# Mutations in an antibody Fv against ThiS

The starting design is an antibody Fv that sits across a helix and neighbouring loops of the thiamine biosynthesis protein ThiS from Thermodesulfobacteriota. All structures and binding outcomes here are computed, not measured.

Target sequence: MRITVNGQPETTTARTIDQLIFGKGLIPERLVVEHNRVVVPQAQWPDSQLQEDDVLELLSFVGGG

Starting design: VH: QVQLVQSGAEVKKPGASVKVSCKASGYTFTDYYIHWVRQAPGQGLEWVGWIDPDIGKTFYAQKFRGRVTMTRDTSISTAYMELSRLRSDDTAVYYCARDVDEETEGIFAYWGRGTLVTVSS VL: QAVLTQPPSVSGAPGQRVTISCTGSSSNIGAGSDVHWYQQLPGTAPKLLIYGNNKRPSGVPDRFSGSKSGTSASLAITGLQAEDEADYYCQSADEIIMTLVFGGGTQLTVL

Numbering is sequential along each chain. Antibody residues are marked VH or VL, and unmarked residues belong to ThiS.

Phe22, on the target helix, is surrounded by VH Trp47, VH Phe59, VL Ala93, VL Met98 and VL Leu100. To one side, CDR-L3 reaches the stretch from Thr12 to Ala14. To the other, CDR-H3 runs along Gly25 and Ile27 and forms a salt bridge with Arg30, while CDR-H1 and CDR-H2 meet Glu29. Each mutant is compared with its parent, the best design up to that point.

## 1. VL E95N

VL E95N, in CDR-L3, comes out far behind in the prediction and is dropped. The parent's glutamate hydrogen-bonds to Thr12, Thr13 and the backbone of Thr13 and Ala14, and rests against the latter two residues. With asparagine, the Fv cannot be placed reliably on the target. A shorter, neutral side chain probably cannot reach and satisfy the same cluster of hydrogen-bond donors.

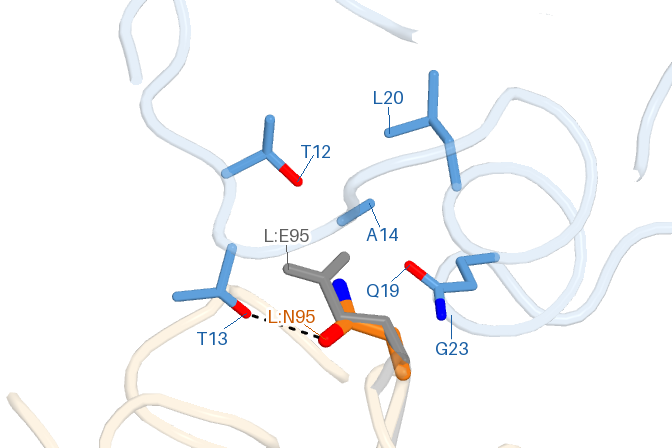
VL E95N, with the old side chain in gray, the new one in orange and target residues, including Thr12, Thr13 and Ala14, in blue. Dashes in these pictures mark polar contacts in a single prediction; the text follows the consensus of the predictions, so the two can differ.

## 2. VH T30P

VH T30P leaves predicted binding about the same and is not kept. Neither threonine nor proline makes a lasting target contact from this CDR-H1 position, and the loop appears to tolerate the more rigid residue.

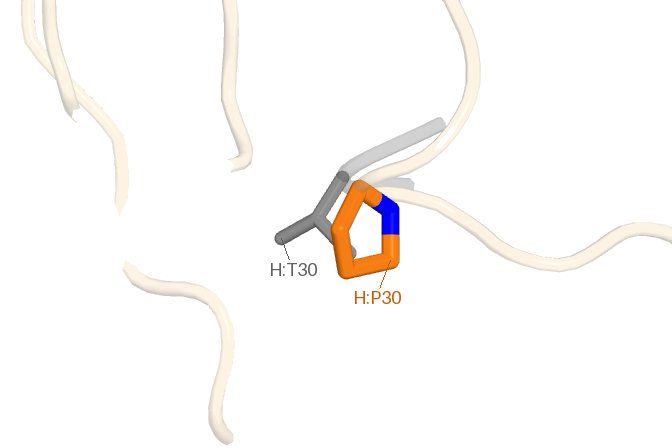
VH T30P, with no target residue near enough to be drawn.

## 3. VH D52N

VH D52N is predicted to strengthen binding. The aspartate in CDR-H2 holds a negative charge close to that of Glu29, whereas asparagine hydrogen-bonds to Glu29. An amide of nearly the same size thus seems to turn a repulsion into an attraction. VH Glu102 also gains a backbone hydrogen bond to Arg30. This mutant becomes the parent.

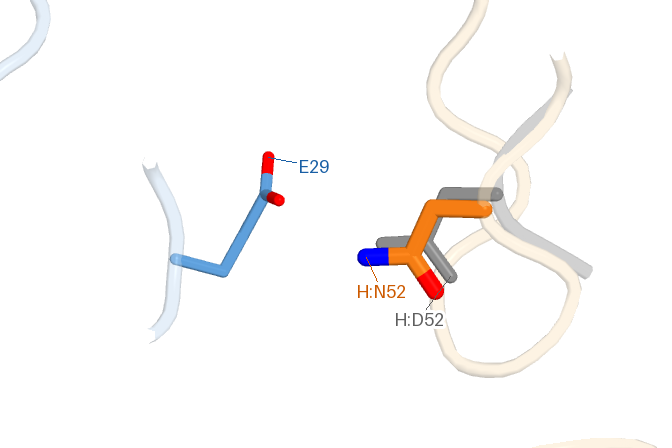
VH D52N beside target Glu29.

## 4. VL A93Y

With VL A93Y, the design falls far behind its parent in the prediction. The CDR-L3 alanine lies directly against Phe22, and the tyrosine mutant has no dependable modelled position on ThiS. The likely cause is crowding, since several antibody side chains already surround Phe22 and leave little room for another aromatic ring. The parent stays unchanged.

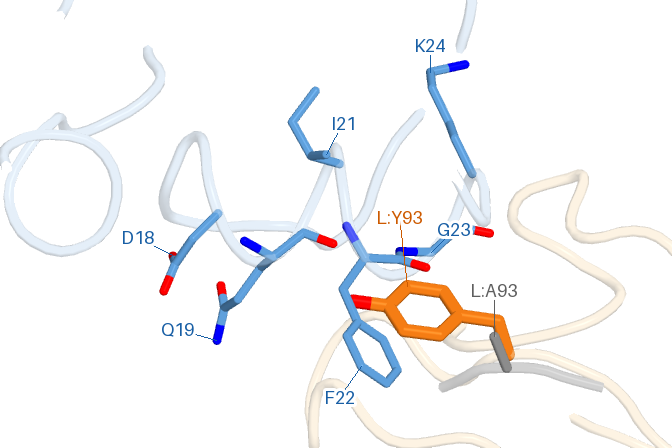
VL A93Y laid onto the parent's pose, near target Gln19, Phe22 and Gly23.

## 5. VL A93P

VL A93P, at the same position, comes out ahead in the prediction. Proline retains alanine's contact with Phe22 and also meets Gly23. Its compact ring plausibly fills space that is too tight for tyrosine, and it may steady the loop as well. The mutation is carried forward with VH D52N.

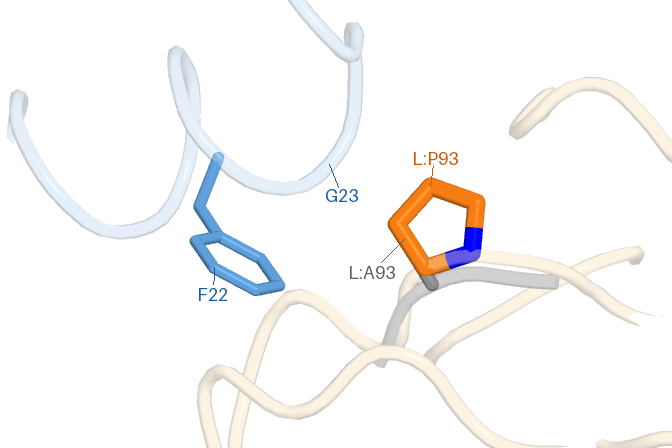
VL A93P beside target Phe22 and Gly23.

## 6. VL E95L

VL E95L is predicted to weaken binding and is discarded. Leucine lies against Ala14, Gln19 and Gly23, but its side chain cannot make the glutamate's hydrogen bonds to Thr12, Thr13 and Ala14. Elsewhere, VL Ser26 gains a backbone hydrogen bond to Thr13, and VL Ile96 loses one to Gln19. Nonpolar contact seems to compensate only partly for the polar network, which may be why leucine fares less badly than asparagine.

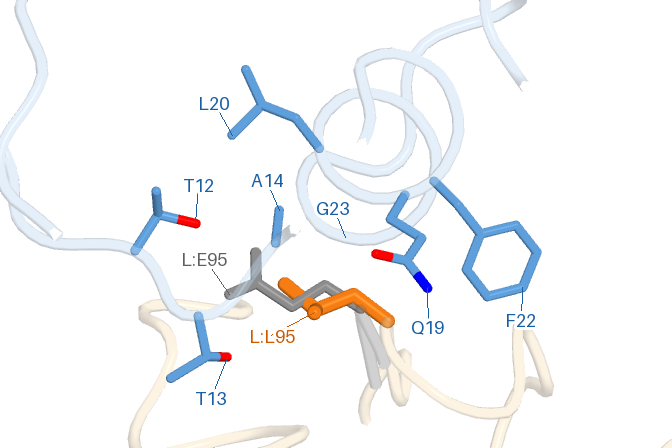
VL E95L among target Thr12, Thr13, Ala14, Gln19 and Gly23.

## 7. VH E102D

The prediction puts VH E102D roughly level with the parent, so glutamate stays. The shorter acid in CDR-H3 has a backbone hydrogen bond to Arg30 but no longer forms the salt bridge. The main-chain hydrogen bond between VH Glu103 and Ile27 also disappears. Neither lost interaction appears essential here, perhaps because water can satisfy the freed polar groups.

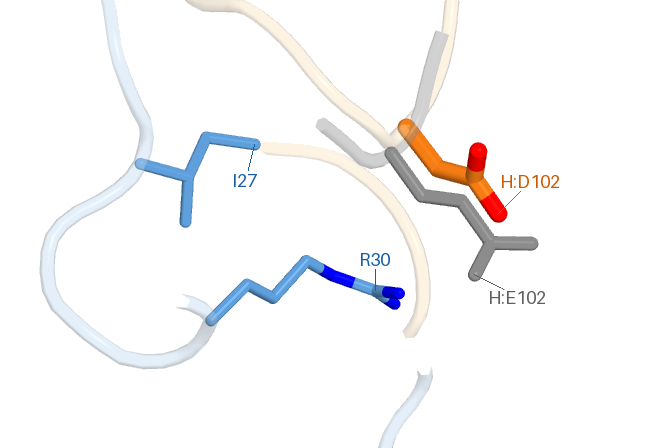
VH E102D with target Ile27 and Arg30.

## 8. VL S26T

VL S26T makes little difference to predicted binding and is not adopted. Serine and threonine both only graze Thr13 from CDR-L1, so the added methyl group finds nothing substantial to engage.

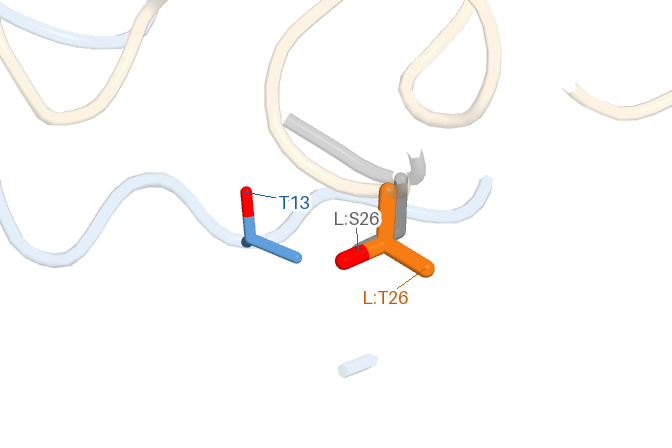
VL S26T near target Thr13.

## 9. VH N52D

VH N52D, which restores the starting residue, comes out behind in the prediction. The hydrogen bond to Glu29 gives way to two negative charges at close range. A new backbone hydrogen bond from VH Asp31 to Arg30 and contact between VH Glu105 and Gly25 do not make up the difference. The swap in both directions supports the idea that Glu29 prefers a neutral donor here, and asparagine is retained.

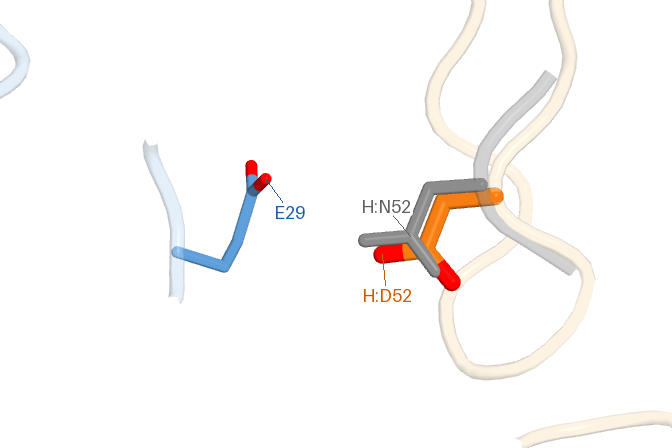
VH N52D beside target Glu29.

## 10. VH T104L

VH T104L is predicted to weaken binding greatly and is dropped. The threonine only brushes Gly25 and Ile27, and leucine adds just a faint contact with Leu26. The larger changes are in its CDR-H3 neighbours. VH Glu102 loses its salt bridge with Arg30, VH Glu103 trades its main-chain hydrogen bond with Ile27 for a packing contact, and VH Glu105 loses its main-chain hydrogen bond with Gly25.

Threonine, with its branched shape and hydroxyl group, may support the loop conformation that aligns these residues with the target. If so, a residue can matter a great deal while making little contact itself.

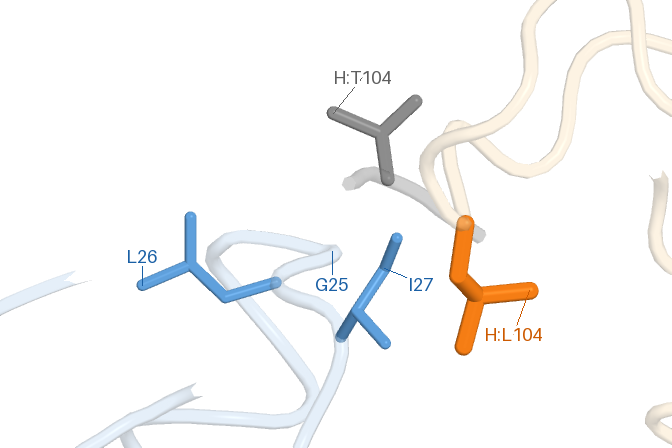
VH T104L along target Gly25, Leu26 and Ile27.

## 11. VL L100M

Predicted binding is essentially unchanged by VL L100M. Methionine sits against Phe22 as leucine does, and VH Glu105 picks up contact with Gly25. This CDR-L3 position seems to accept either of these similarly sized hydrophobic side chains. The parent keeps leucine.

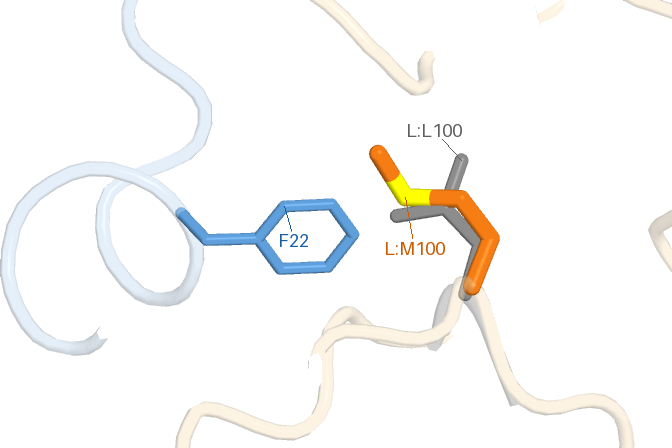
VL L100M beside target Phe22.

## 12. VL D94L

VL D94L lands far behind the parent in the prediction and is rejected. The aspartate has only a glancing contact with Phe22, yet the leucine mutant yields no trustworthy arrangement of the complex. Target contacts do not explain this. One possibility is that the aspartate helps shape CDR-L3 between VL Pro93 and VL Glu95, both of which engage ThiS.

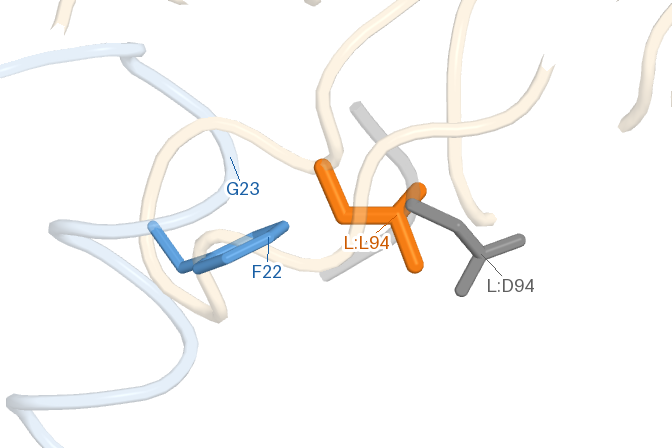
VL D94L laid onto the parent's pose, near target Phe22 and Gly23.

## 13. VH E103P

VH E103P is predicted to weaken binding, so the parent stands. Proline touches Val62 but lacks the glutamate's main-chain hydrogen bond with Ile27. The salt bridge from VH Glu102 to Arg30 and the contact between VH Glu105 and Ile27 are lost too. Since VH E102D gives up the same hydrogen bond and salt bridge at no clear cost, the likelier causes are poorer packing around Ile27 or proline's constraint on the CDR-H3 backbone.

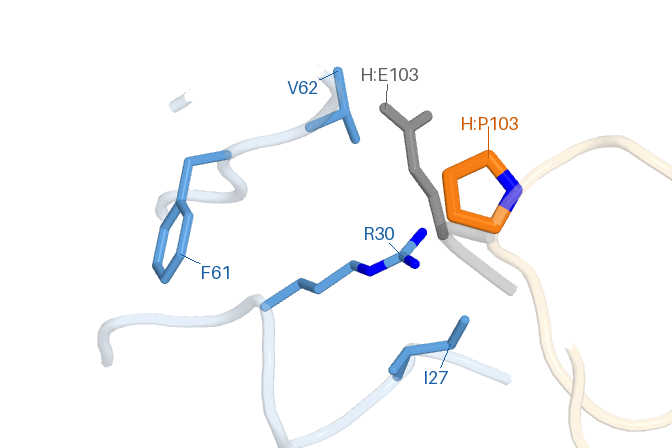
VH E103P with target Ile27, Arg30, Phe61 and Val62.

## 14. VH E105L

VH E105L moves ahead of the parent in the prediction and is carried forward. Like glutamate, leucine makes a main-chain hydrogen bond with Gly25 and rests against Ile27. Elsewhere, VH Trp50 joins the residues around Phe22, while Ile27 loses its contact with VH Tyr33 and its main-chain hydrogen bond with VH Glu103.

A nonpolar side chain is probably a better neighbour for Ile27 than a carboxylate, which is costly to shield from water. The added contact with Phe22 may also contribute.

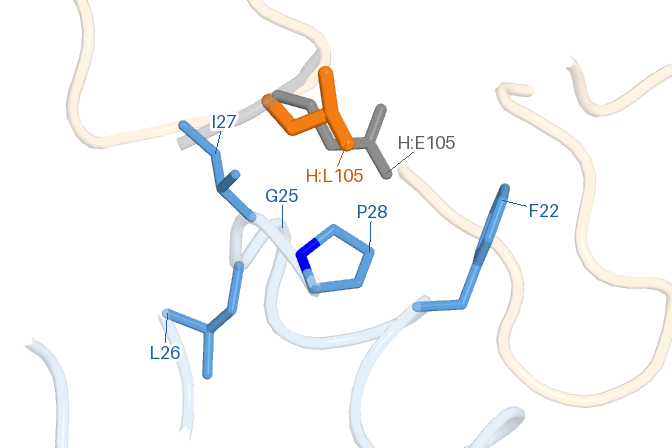
VH E105L with target Phe22 and the loop from Gly25 to Pro28.

## 15. VL T99S

VL T99S comes out about even with the parent in the prediction and is not kept. Both side chains only skim Phe22 from CDR-L3. VL Ile96 loses its backbone hydrogen bond to Gln19 without evident cost, which suggests that this bond is not the main problem in VL E95L either.

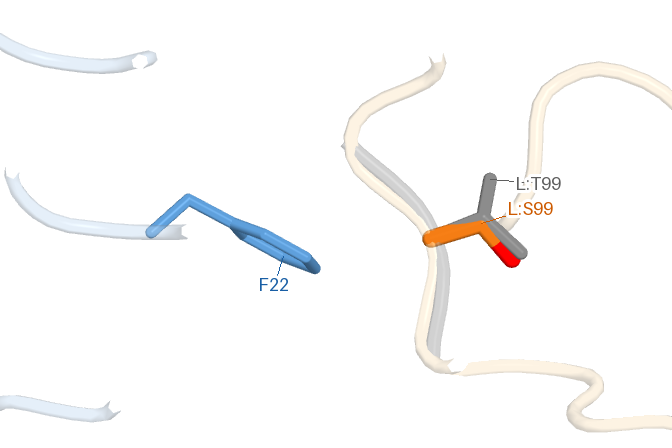
VL T99S near target Phe22.

## 16. VH D31R

With VH D31R, predicted binding stays much the same. The CDR-H1 aspartate has only marginal contact with Arg30 and Gly65. Arginine settles against Gly65 but brings its positive charge close to Arg30, so the gain and the repulsion may cancel. The aspartate is retained.

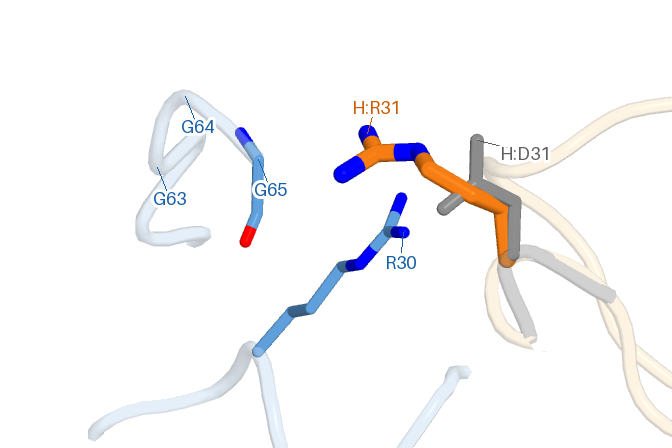
VH D31R near target Arg30, Gly63, Gly64 and Gly65.

## The final design

The best design carries VH D52N, VL A93P and VH E105L. It comes out far ahead of the starting design in the prediction, and its interface is modelled with confidence.

Final design: VH: QVQLVQSGAEVKKPGASVKVSCKASGYTFTDYYIHWVRQAPGQGLEWVGWINPDIGKTFYAQKFRGRVTMTRDTSISTAYMELSRLRSDDTAVYYCARDVDEETLGIFAYWGRGTLVTVSS VL: QAVLTQPPSVSGAPGQRVTISCTGSSSNIGAGSDVHWYQQLPGTAPKLLIYGNNKRPSGVPDRFSGSKSGTSASLAITGLQAEDEADYYCQSPDEIIMTLVFGGGTQLTVL

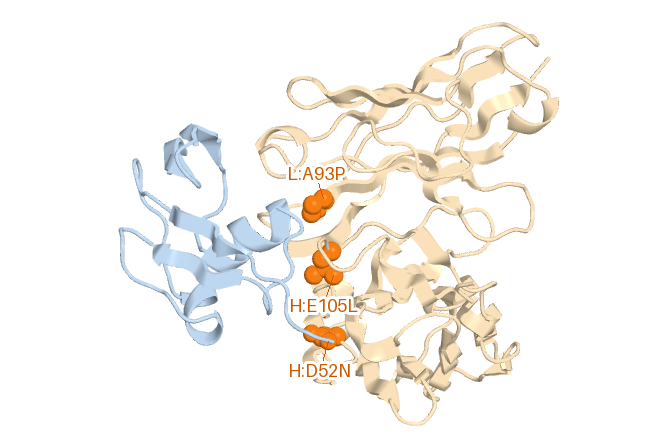
The whole final complex, with ThiS in pale blue, the Fv in pale orange and the side chains that differ from the start as orange spheres.

## What ThiS wants from a binder

The predictions favor a hydrophobic enclosure for Phe22, built here from VH Trp47, VH Trp50, VH Phe59, VL Pro93, VL Met98 and VL Leu100. VL position 93 suits a compact residue, with proline ahead of alanine, while VL position 100 accepts leucine or methionine. Next to Ile27, leucine is favored over glutamate at VH position 105, with the main-chain hydrogen bond to Gly25 preserved.

On the flanks, the predictions favor well-matched polar side chains: glutamate at VL position 95 for the donors from Thr12 to Ala14, and asparagine at VH position 52 as a neutral donor to Glu29. The salt bridge to Arg30 appears less important.

The modelled outcomes argue against an acid at VH position 52, a bulky aromatic at VL position 93, a shorter neutral or nonpolar side chain at VL position 95, and proline at VH position 103. They also favor keeping VH Thr104 and VL Asp94. These hardly meet the target but may shape the loops that do, and leucine at either is predicted to weaken binding sharply.